Nanobody substitutions against a phage-related protein

Target, a phage-related protein (possibly one domain of it): MAQTRQILEANDNVTDTLREAMSHVPPHLAAGVAQKFTALFEMYEEGHDWKVPAQCNVEGDLEARRKFYALKVKQVRCYGWYYRGNFVISHYIYKKQQKLSKADTRAVQENYRAWLQTIGEENE

Starting nanobody, numbered sequentially: EVQLVESGGGLVEAGGSLRLSCVASGLIIKYLSMAWFRQVPGQEREFVSHITAKGGDTYYADSVKGRFTISRDNAKNAMYLQMNELKPDDTAVYYCAADLTFNALLIEPSDYMFWGQGTQVTVSS

Predicted starting complex, target first:
């Protein structure tokens, strides 16, 4: 089977959000969190789907008919969306509470709209 | 267990070459920003070179530009530093560093979460 999957970042700010999220991870767990994310990225790029809901789950709507998802490691969430077989990372958070906040949902939606402009597919 | 292990250091005459290796375990370096730093006793760690995740962009300190080449081999989970035209001023302990970031230029030691234990490079005249 051809392997065409990539993990992509929607914008240049993703790195800063990862740093913020990791700053809340207890130091003795940080290596394990990093290890699991690199393994999950490799799993996807090698053609294997993430397990639902343990590794990845639908978290909300980008717009009508389009969903966004969270890739999960401990309390760190990597939000993103699928696009032509790729997974596009919106941003990371450290999840302090069970429910996704409305502010977090809005941030994903804003990143998605901005990303659409960068790829020339605005309104799609 | 997460580890970064440097190798390839040693004693070399000025003008010579060395190739440093950094092999990772527990992490898949394809998805990491990685760097080389060096340190002379009594001084702070100095940035040498950086390579972004997924075989991306490379960056070099001015003092090594044109002489050193950073690269990675994702299949072997290893990063390399080819050092040519070595000078006595290149004498230092060289450290491998990594961080779970894709596209940032990371030139400060505080930018990196993971570190190797270092390999000594000594350049004699």
């Amino acid at each position: 089977m051809a392997q065409t999957r990539q993990i992509l970042e929607a914008n240049d700010n993703v790195t800063d959000t990862l740093r913020e999220a990791m700053s809340h991870v207890p130091p003795h767990l940080a290596a394990g969190v990093a290890q699991k994310f690199t393994a999950l990225f490799e799993m996807y790029e090698e053609g294997h789907d993430w397990k639902v809901p343990a590794q990845c789950n639908v978290e909300g709507d980008l717009e009508a008919r389009r969903k966004f998802y969270a890739l999960k490691v401990k309390q760190v969430r990597c939000y993103g969306w699928y696009y032509r077989g790729n997974f596009v990372i919106s941003h990371y958070i450290y999840k302090k509470q069970q429910k996704l906040s409305k502010a977090d949902t809005r941030a994903v939606q804003e990143n998605y709209r901005a990303w659409l402009q960068t790829i020339g597919e605005e309104n799609e | 267990e997460v580890q970064l292990v440097e190798s390839g250091g040693g004693l070399v005459e000025a003008g010579g070459s060395l190739r440093l290796s950094c092999v990772a375990s527990g992490l898949i370096i394809k998805y990491l920003s990685m760097a080389w730093f060096r340190q002379v006793p009594g001084q702070e760690r100095e940035f040498v070179s950086h390579i972004t995740a997924k075989g991306g962009d490379t960056y070099y300190a001015d003092s090594v530009k044109g002489r050193f080449t950073i690269s990675r081999d994702n299949a072997k989970n290893a990063m390399y530093l080819q050092m040519n035209e070595l000078k006595p001023d290149d004498t230092a302990v060289y450290y491998c560093a990594a961080d779970l970031t894709f596209n940032a230029l990371l030139i400060e030691p505080s930018d990196y979460m993971f570190w190797g234990q270092g390999t000594q490079v000594t350049v004699s005249s």

All structures and binding effects were computed, not measured.

Introducing Lys30→His/Phe102→Lys into the binder sharply lowered its predicted affinity. Lys30 in CDR1 had formed a salt bridge with target Glu45, and Phe102 in CDR3 had rested on target Ile7, Glu9 and Phe41. The variant could not be placed reliably, leaving the cause uncertain, and the starting design remained the parent.

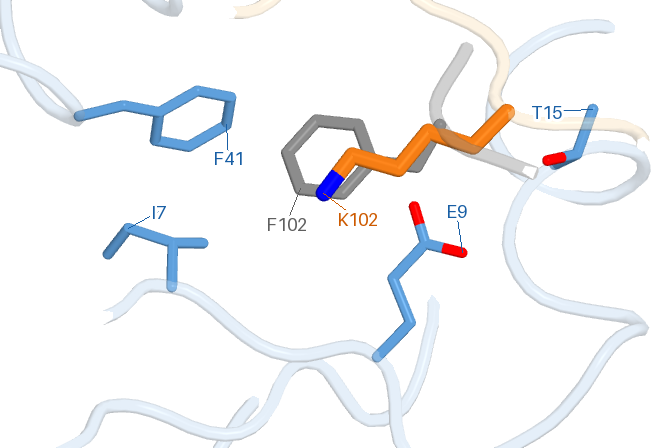
Phe102→Lys beside target Ile7, Glu9 and Phe41, with the old side chain gray, the new one orange and target residues blue. Each close-up shows one of several predicted models, with close polar atoms joined by dashes; the discussion ignores those that don't recur across predictions.

Phe102→Leu/Leu105→Lys had a positive predicted binding outlook and became the parent. Leu102 gave up target Phe41 but stayed against Ile7 and Glu9, adding a backbone hydrogen bond to Glu9. Position 105 made no lasting contact before or after. Leucine may have fitted this target strand better, though neither substitution was tested alone.

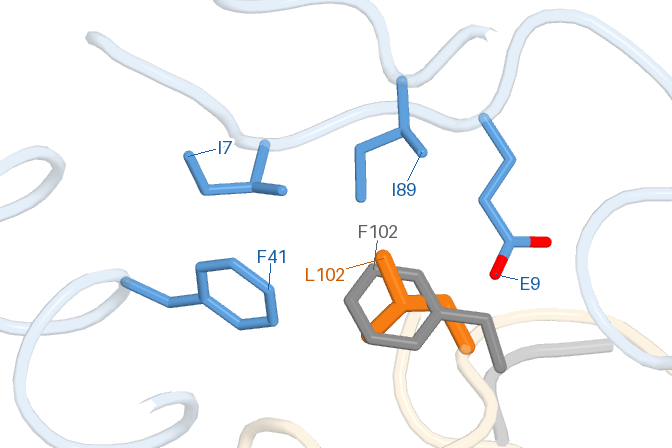
Phe102→Leu beside target Ile7, Glu9 and Phe41.

For Lys30→Gln/Leu32→Ala, the computed verdict was an impaired binder. Lys30 had paired with target Glu42 and Glu45, whereas neutral glutamine only grazed Glu45. The short Ala32 lost leucine's contact with target Thr38. Either loss could have loosened CDR1 from this helix.

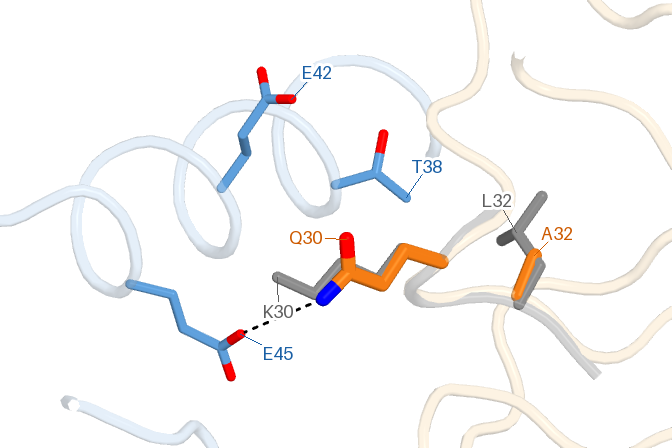
Lys30→Gln/Leu32→Ala near target Thr38, Glu42 and Glu45.

With Tyr31→Thr/Leu100→Pro in place, predicted binding fell steeply. Tyr31 had lain against target Thr38 and Phe41 while hydrogen-bonding to Glu42 and Glu45. Binder Leu100 had covered target Leu18, Ala34 and Phe37. No dependable complex emerged, perhaps because the smaller residues could not fill these sites.

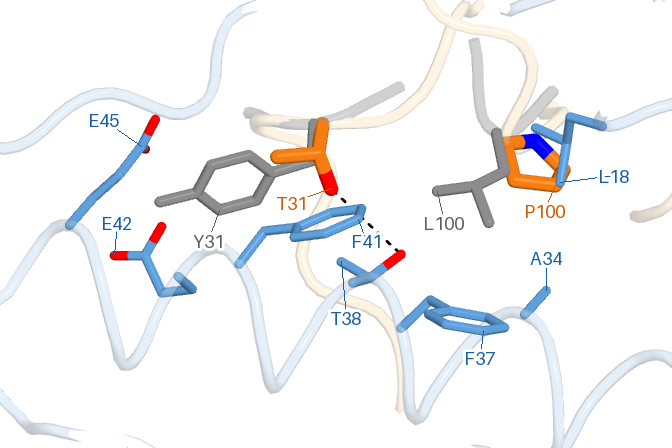
Tyr31→Thr/Leu100→Pro with target Leu18, Phe37, Phe41 and Glu42.

Introducing Ile28→Arg/Lys30→Arg greatly reduced modelled affinity. Ile28 had packed against target Thr38 and Glu42, with a backbone hydrogen bond to Thr38, but arginine only brushed them. Binder Arg30 kept the salt bridge to target Glu45 and lost the one to Glu42. Extra positive charge apparently could not replace a close fit, even near acidic residues.

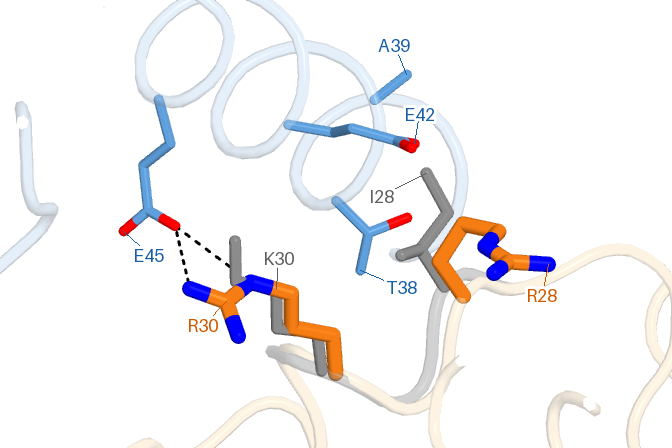
Ile28→Arg/Lys30→Arg near target Thr38, Glu42 and Glu45.

The predicted outlook for Phe114→Trp was strongly negative. Both rings sat on target Ala31 and Ala34, but binder Leu27 lost target Ala34 and Gln35, and the Ile28 backbone lost its bond to target Thr38. The larger ring may have displaced CDR1 from the helix they shared.

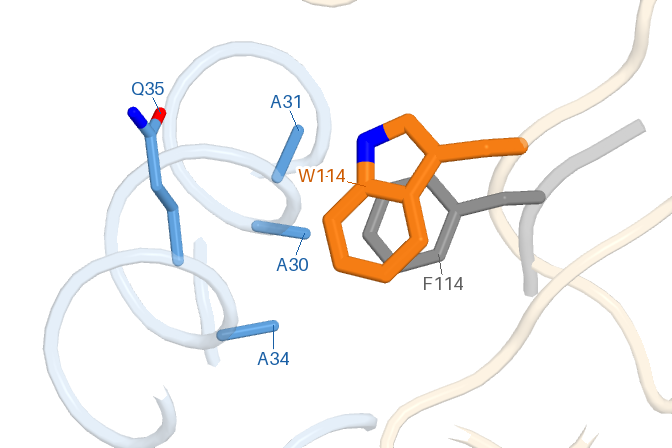
Phe114→Trp beside target Ala31, Ala34 and Gln35.

The Ala104→Pro variant was predicted to be a severely impaired binder. Alanine's contact with target Thr15 disappeared, as did the polar links from binder Lys30 and Tyr31 to target Glu42. Proline restricts the backbone, so it may have reshaped CDR3 and shifted the whole binder.

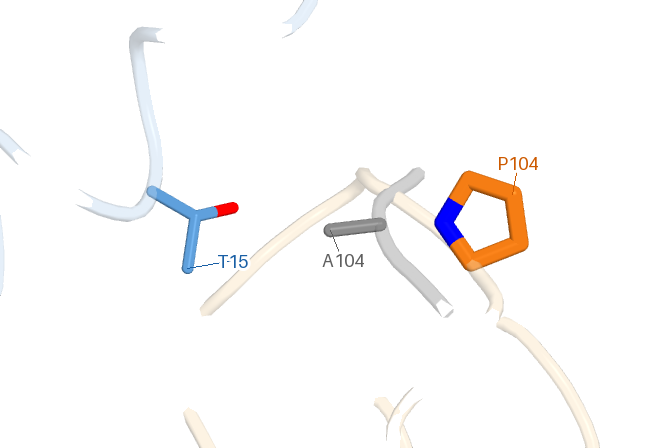
Ala104→Pro near target Thr15.

With Asp99→Met in place, predicted binding rose, and this variant became the parent. Asp99 had paired with target Arg19 in the starting design but no longer held a steady contact. Methionine reached target Thr15, Leu18 and Arg19, suggesting that a long nonpolar chain suited this helix face. Nearby, Leu100 gained contact with target Phe41, and Thr101 a hydrogen bond to target Glu9.

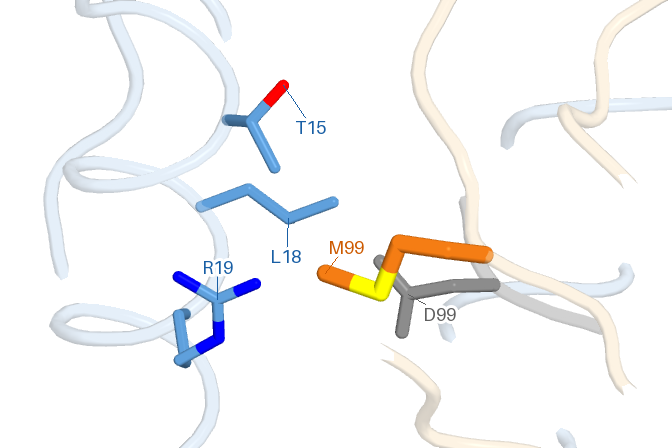
Asp99→Met beside target Thr15, Leu18 and Arg19.

Introducing Thr101→Asp/Leu102→Asp cut predicted affinity drastically. Thr101 had hydrogen-bonded to target Glu9 and Thr15, and Leu102 had lain along target Ile7, Leu8 and Glu9. No trustworthy binding mode was found. Repulsion from Glu9 and lost nonpolar packing were both plausible causes.

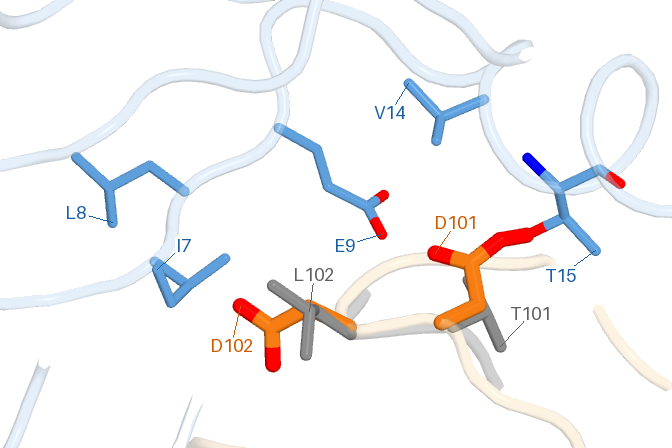
Thr101→Asp/Leu102→Asp with target Ile7, Leu8, Glu9 and Thr15.

Tyr31→Arg/Thr101→Ile had a strongly negative computed outlook. The substitutions removed the aromatic ring lying on target Phe41 and the threonine hydroxyl beside target Glu9 and Thr15. The resulting complex was too uncertain to show what either replacement did.

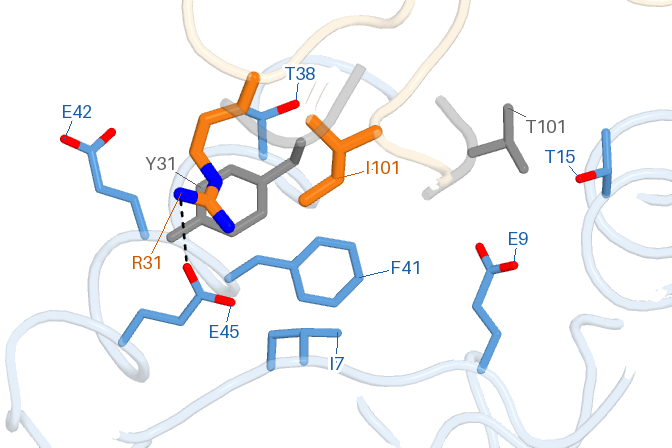
Tyr31→Arg/Thr101→Ile with target Glu9, Thr15, Phe41 and Glu42.

For Tyr31→Asn, the modelled verdict was a much weaker binder. Asparagine still touched target Phe41 and hydrogen-bonded to Glu45, but lost Thr38 and Glu42. Binder Ile28 also came away from target Thr38. This single substitution suggested that a small polar group could not supply tyrosine's reach and packing surface.

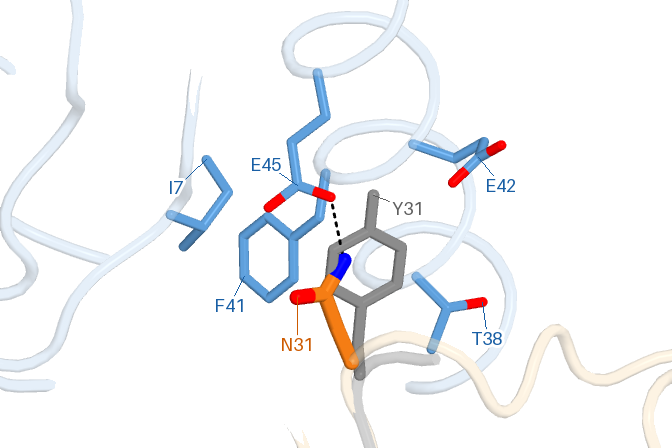
Tyr31→Asn beside target Thr38, Phe41, Glu42 and Glu45.

With Leu27→Ile/Thr101→Asp in place, computed binding fell. Ile27 retained target Ala34 and Gln35 and added Thr38, although the Ile28 backbone bond to that threonine was lost. Asp101 kept its hold on target Thr15 but put a negative charge beside target Glu9, where threonine had made a hydrogen bond. That repulsion may have outweighed the added packing.

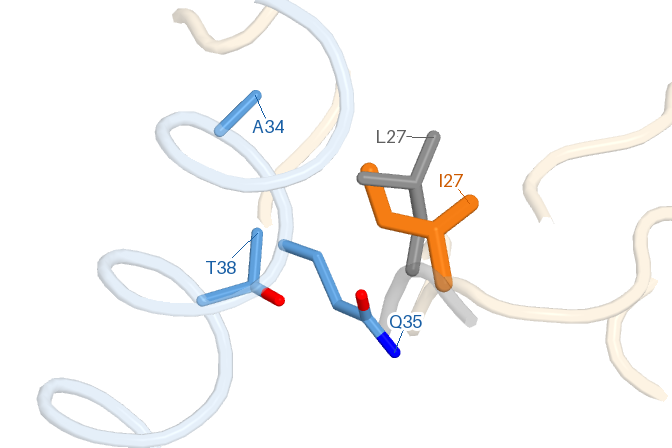
Leu27→Ile beside target Ala34, Gln35 and Thr38.

Introducing Leu100→Phe/Ala104→Val lowered expected affinity substantially. Phe100 kept target Leu18 and Phe37 and exchanged Phe41 for Met22 and Ala34, while Val104 only skimmed the target. Binder Lys30 and Tyr31 lost their polar links to target Glu42, so the added bulk may have changed how the binder sat.

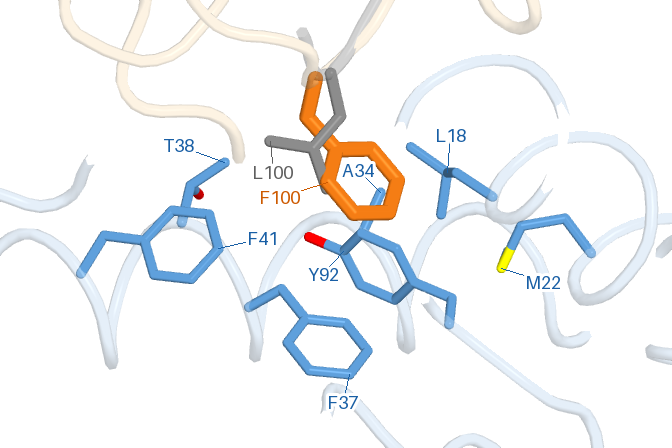
Leu100→Phe among target Leu18, Met22, Ala34, Phe37 and Phe41.

The predicted outlook for Lys54→Asp/Asn103→Gln was negative. Lys54 in CDR2 had bonded to the backbone of target Ile7 and formed a salt bridge with target Glu45. Aspartate, shorter and opposite in charge, did neither. Gln103 touched target Glu9 without the backbone hydrogen bond made by Asn103. Either substitution could have contributed.

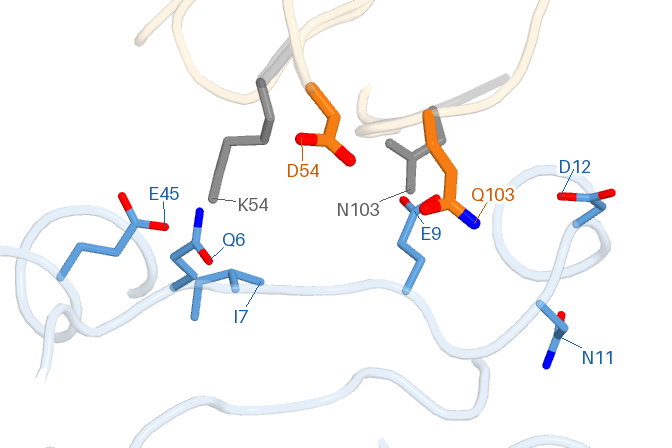
Lys54→Asp/Asn103→Gln near target Ile7, Glu9 and Glu45.

The Tyr31→Met/Leu102→Met variant was computed to be a far poorer binder. Met31 touched the same residues as tyrosine but made no hydrogen bonds to target Glu42 or Glu45. Met102 kept the backbone bond to target Glu9 and traded target Leu8 for Phe41. With packing largely preserved, the missing tyrosine hydroxyl was a plausible cause, though it was not isolated.

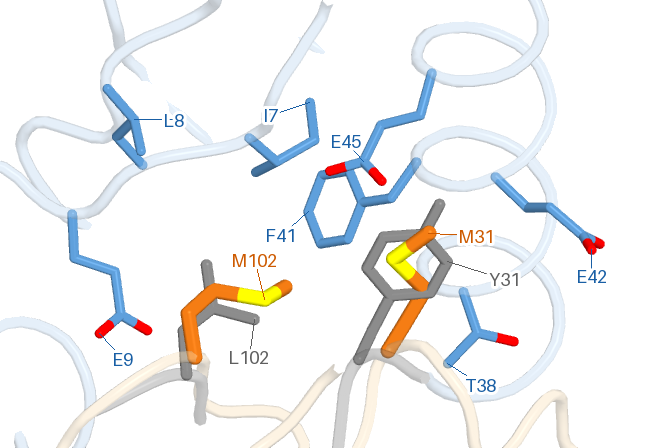
Tyr31→Met/Leu102→Met with target Glu9, Phe41, Glu42 and Glu45.

With Met99→Ser in place, modelled binding dropped. Serine lost methionine's contacts with target Thr15, Leu18 and Arg19, and binder Thr101 no longer bonded to target Glu9. This supported the inference that position 99 benefited from nonpolar reach.

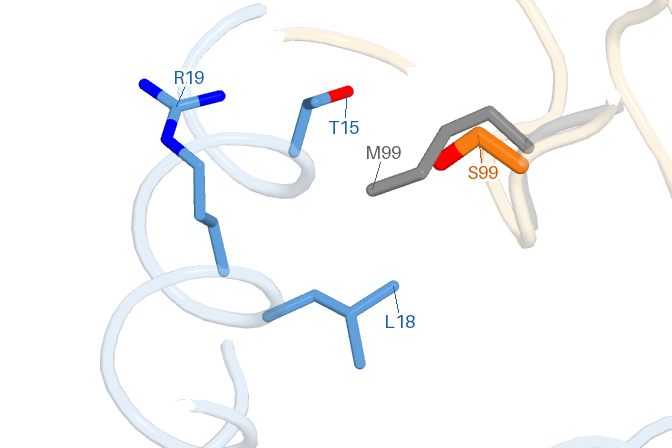
Met99→Ser near target Thr15, Leu18 and Arg19.

Introducing Leu32→Phe/Ser110→Gln reduced predicted affinity. Phe32 settled against target Thr38, which leucine had only grazed in this parent, and position 110 stayed marginal at target Arg19. Binder Leu27 lost its packing and Ile28 its backbone hydrogen bond, so the new ring may have disturbed the rest of CDR1.

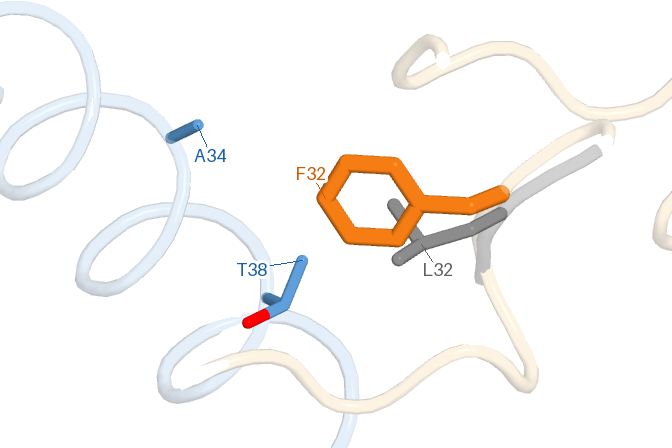
Leu32→Phe beside target Ala34 and Thr38.

Ser33→Gly/Asp57→Ile had a positive computed outlook and was carried forward. Neither position, in CDR1 and CDR2 respectively, held a steady target contact before or after. Hydrogen bonds from Lys54 to target Ile7 and from Thr101 to target Glu9 were lost. The contacts did not explain the gain.

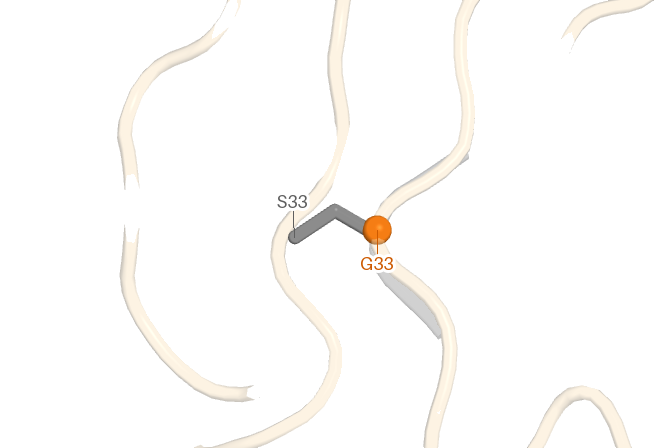
Ser33→Gly, with no target residue close enough to draw.

This last variant was the best overall, combining Ser33→Gly/Asp57→Ile/Asp99→Met/Phe102→Leu/Leu105→Lys. Its interface was modelled with confidence, and it was predicted to bind far better than the starting design.

Final nanobody: EVQLVESGGGLVEAGGSLRLSCVASGLIIKYLGMAWFRQVPGQEREFVSHITAKGGITYYADSVKGRFTISRDNAKNAMYLQMNELKPDDTAVYYCAAMLTLNAKLIEPSDYMFWGQGTQVTVSS

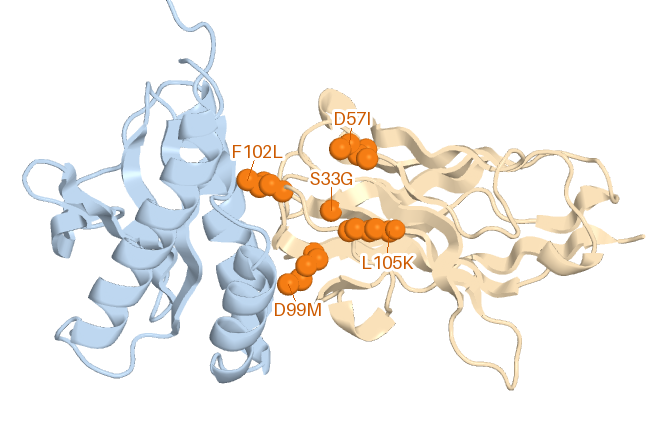
The final complex, with the target pale blue, the binder pale orange and side chains that differ from the start as orange spheres.

In CDR3, the predictions favored nonpolar, nonaromatic side chains at positions 99, 100 and 102: methionine against target Thr15, Leu18 and Arg19, leucine against target Leu18, Phe37 and Phe41, and leucine along the target strand from Ile7 to Glu9. Neutral polar Thr101 and Asn103 supplied hydrogen bonds beside them. On the target helix bearing Glu42 and Glu45, they favored binder Tyr31 for combined packing and hydrogen bonding, Lys30 and Lys54 for salt bridges, and Leu27, Ile28 and Phe114 for close packing.

The predictions disfavored every variant that replaced Tyr31, put aspartate at binder position 54, 101 or 102, placed proline at 100 or 104, or introduced a bulkier aromatic at 32, 100 or 114, although many of these substitutions were tested only in pairs. A new local contact generally did not help when it came with a weaker CDR1 hold on target Thr38 or Glu42.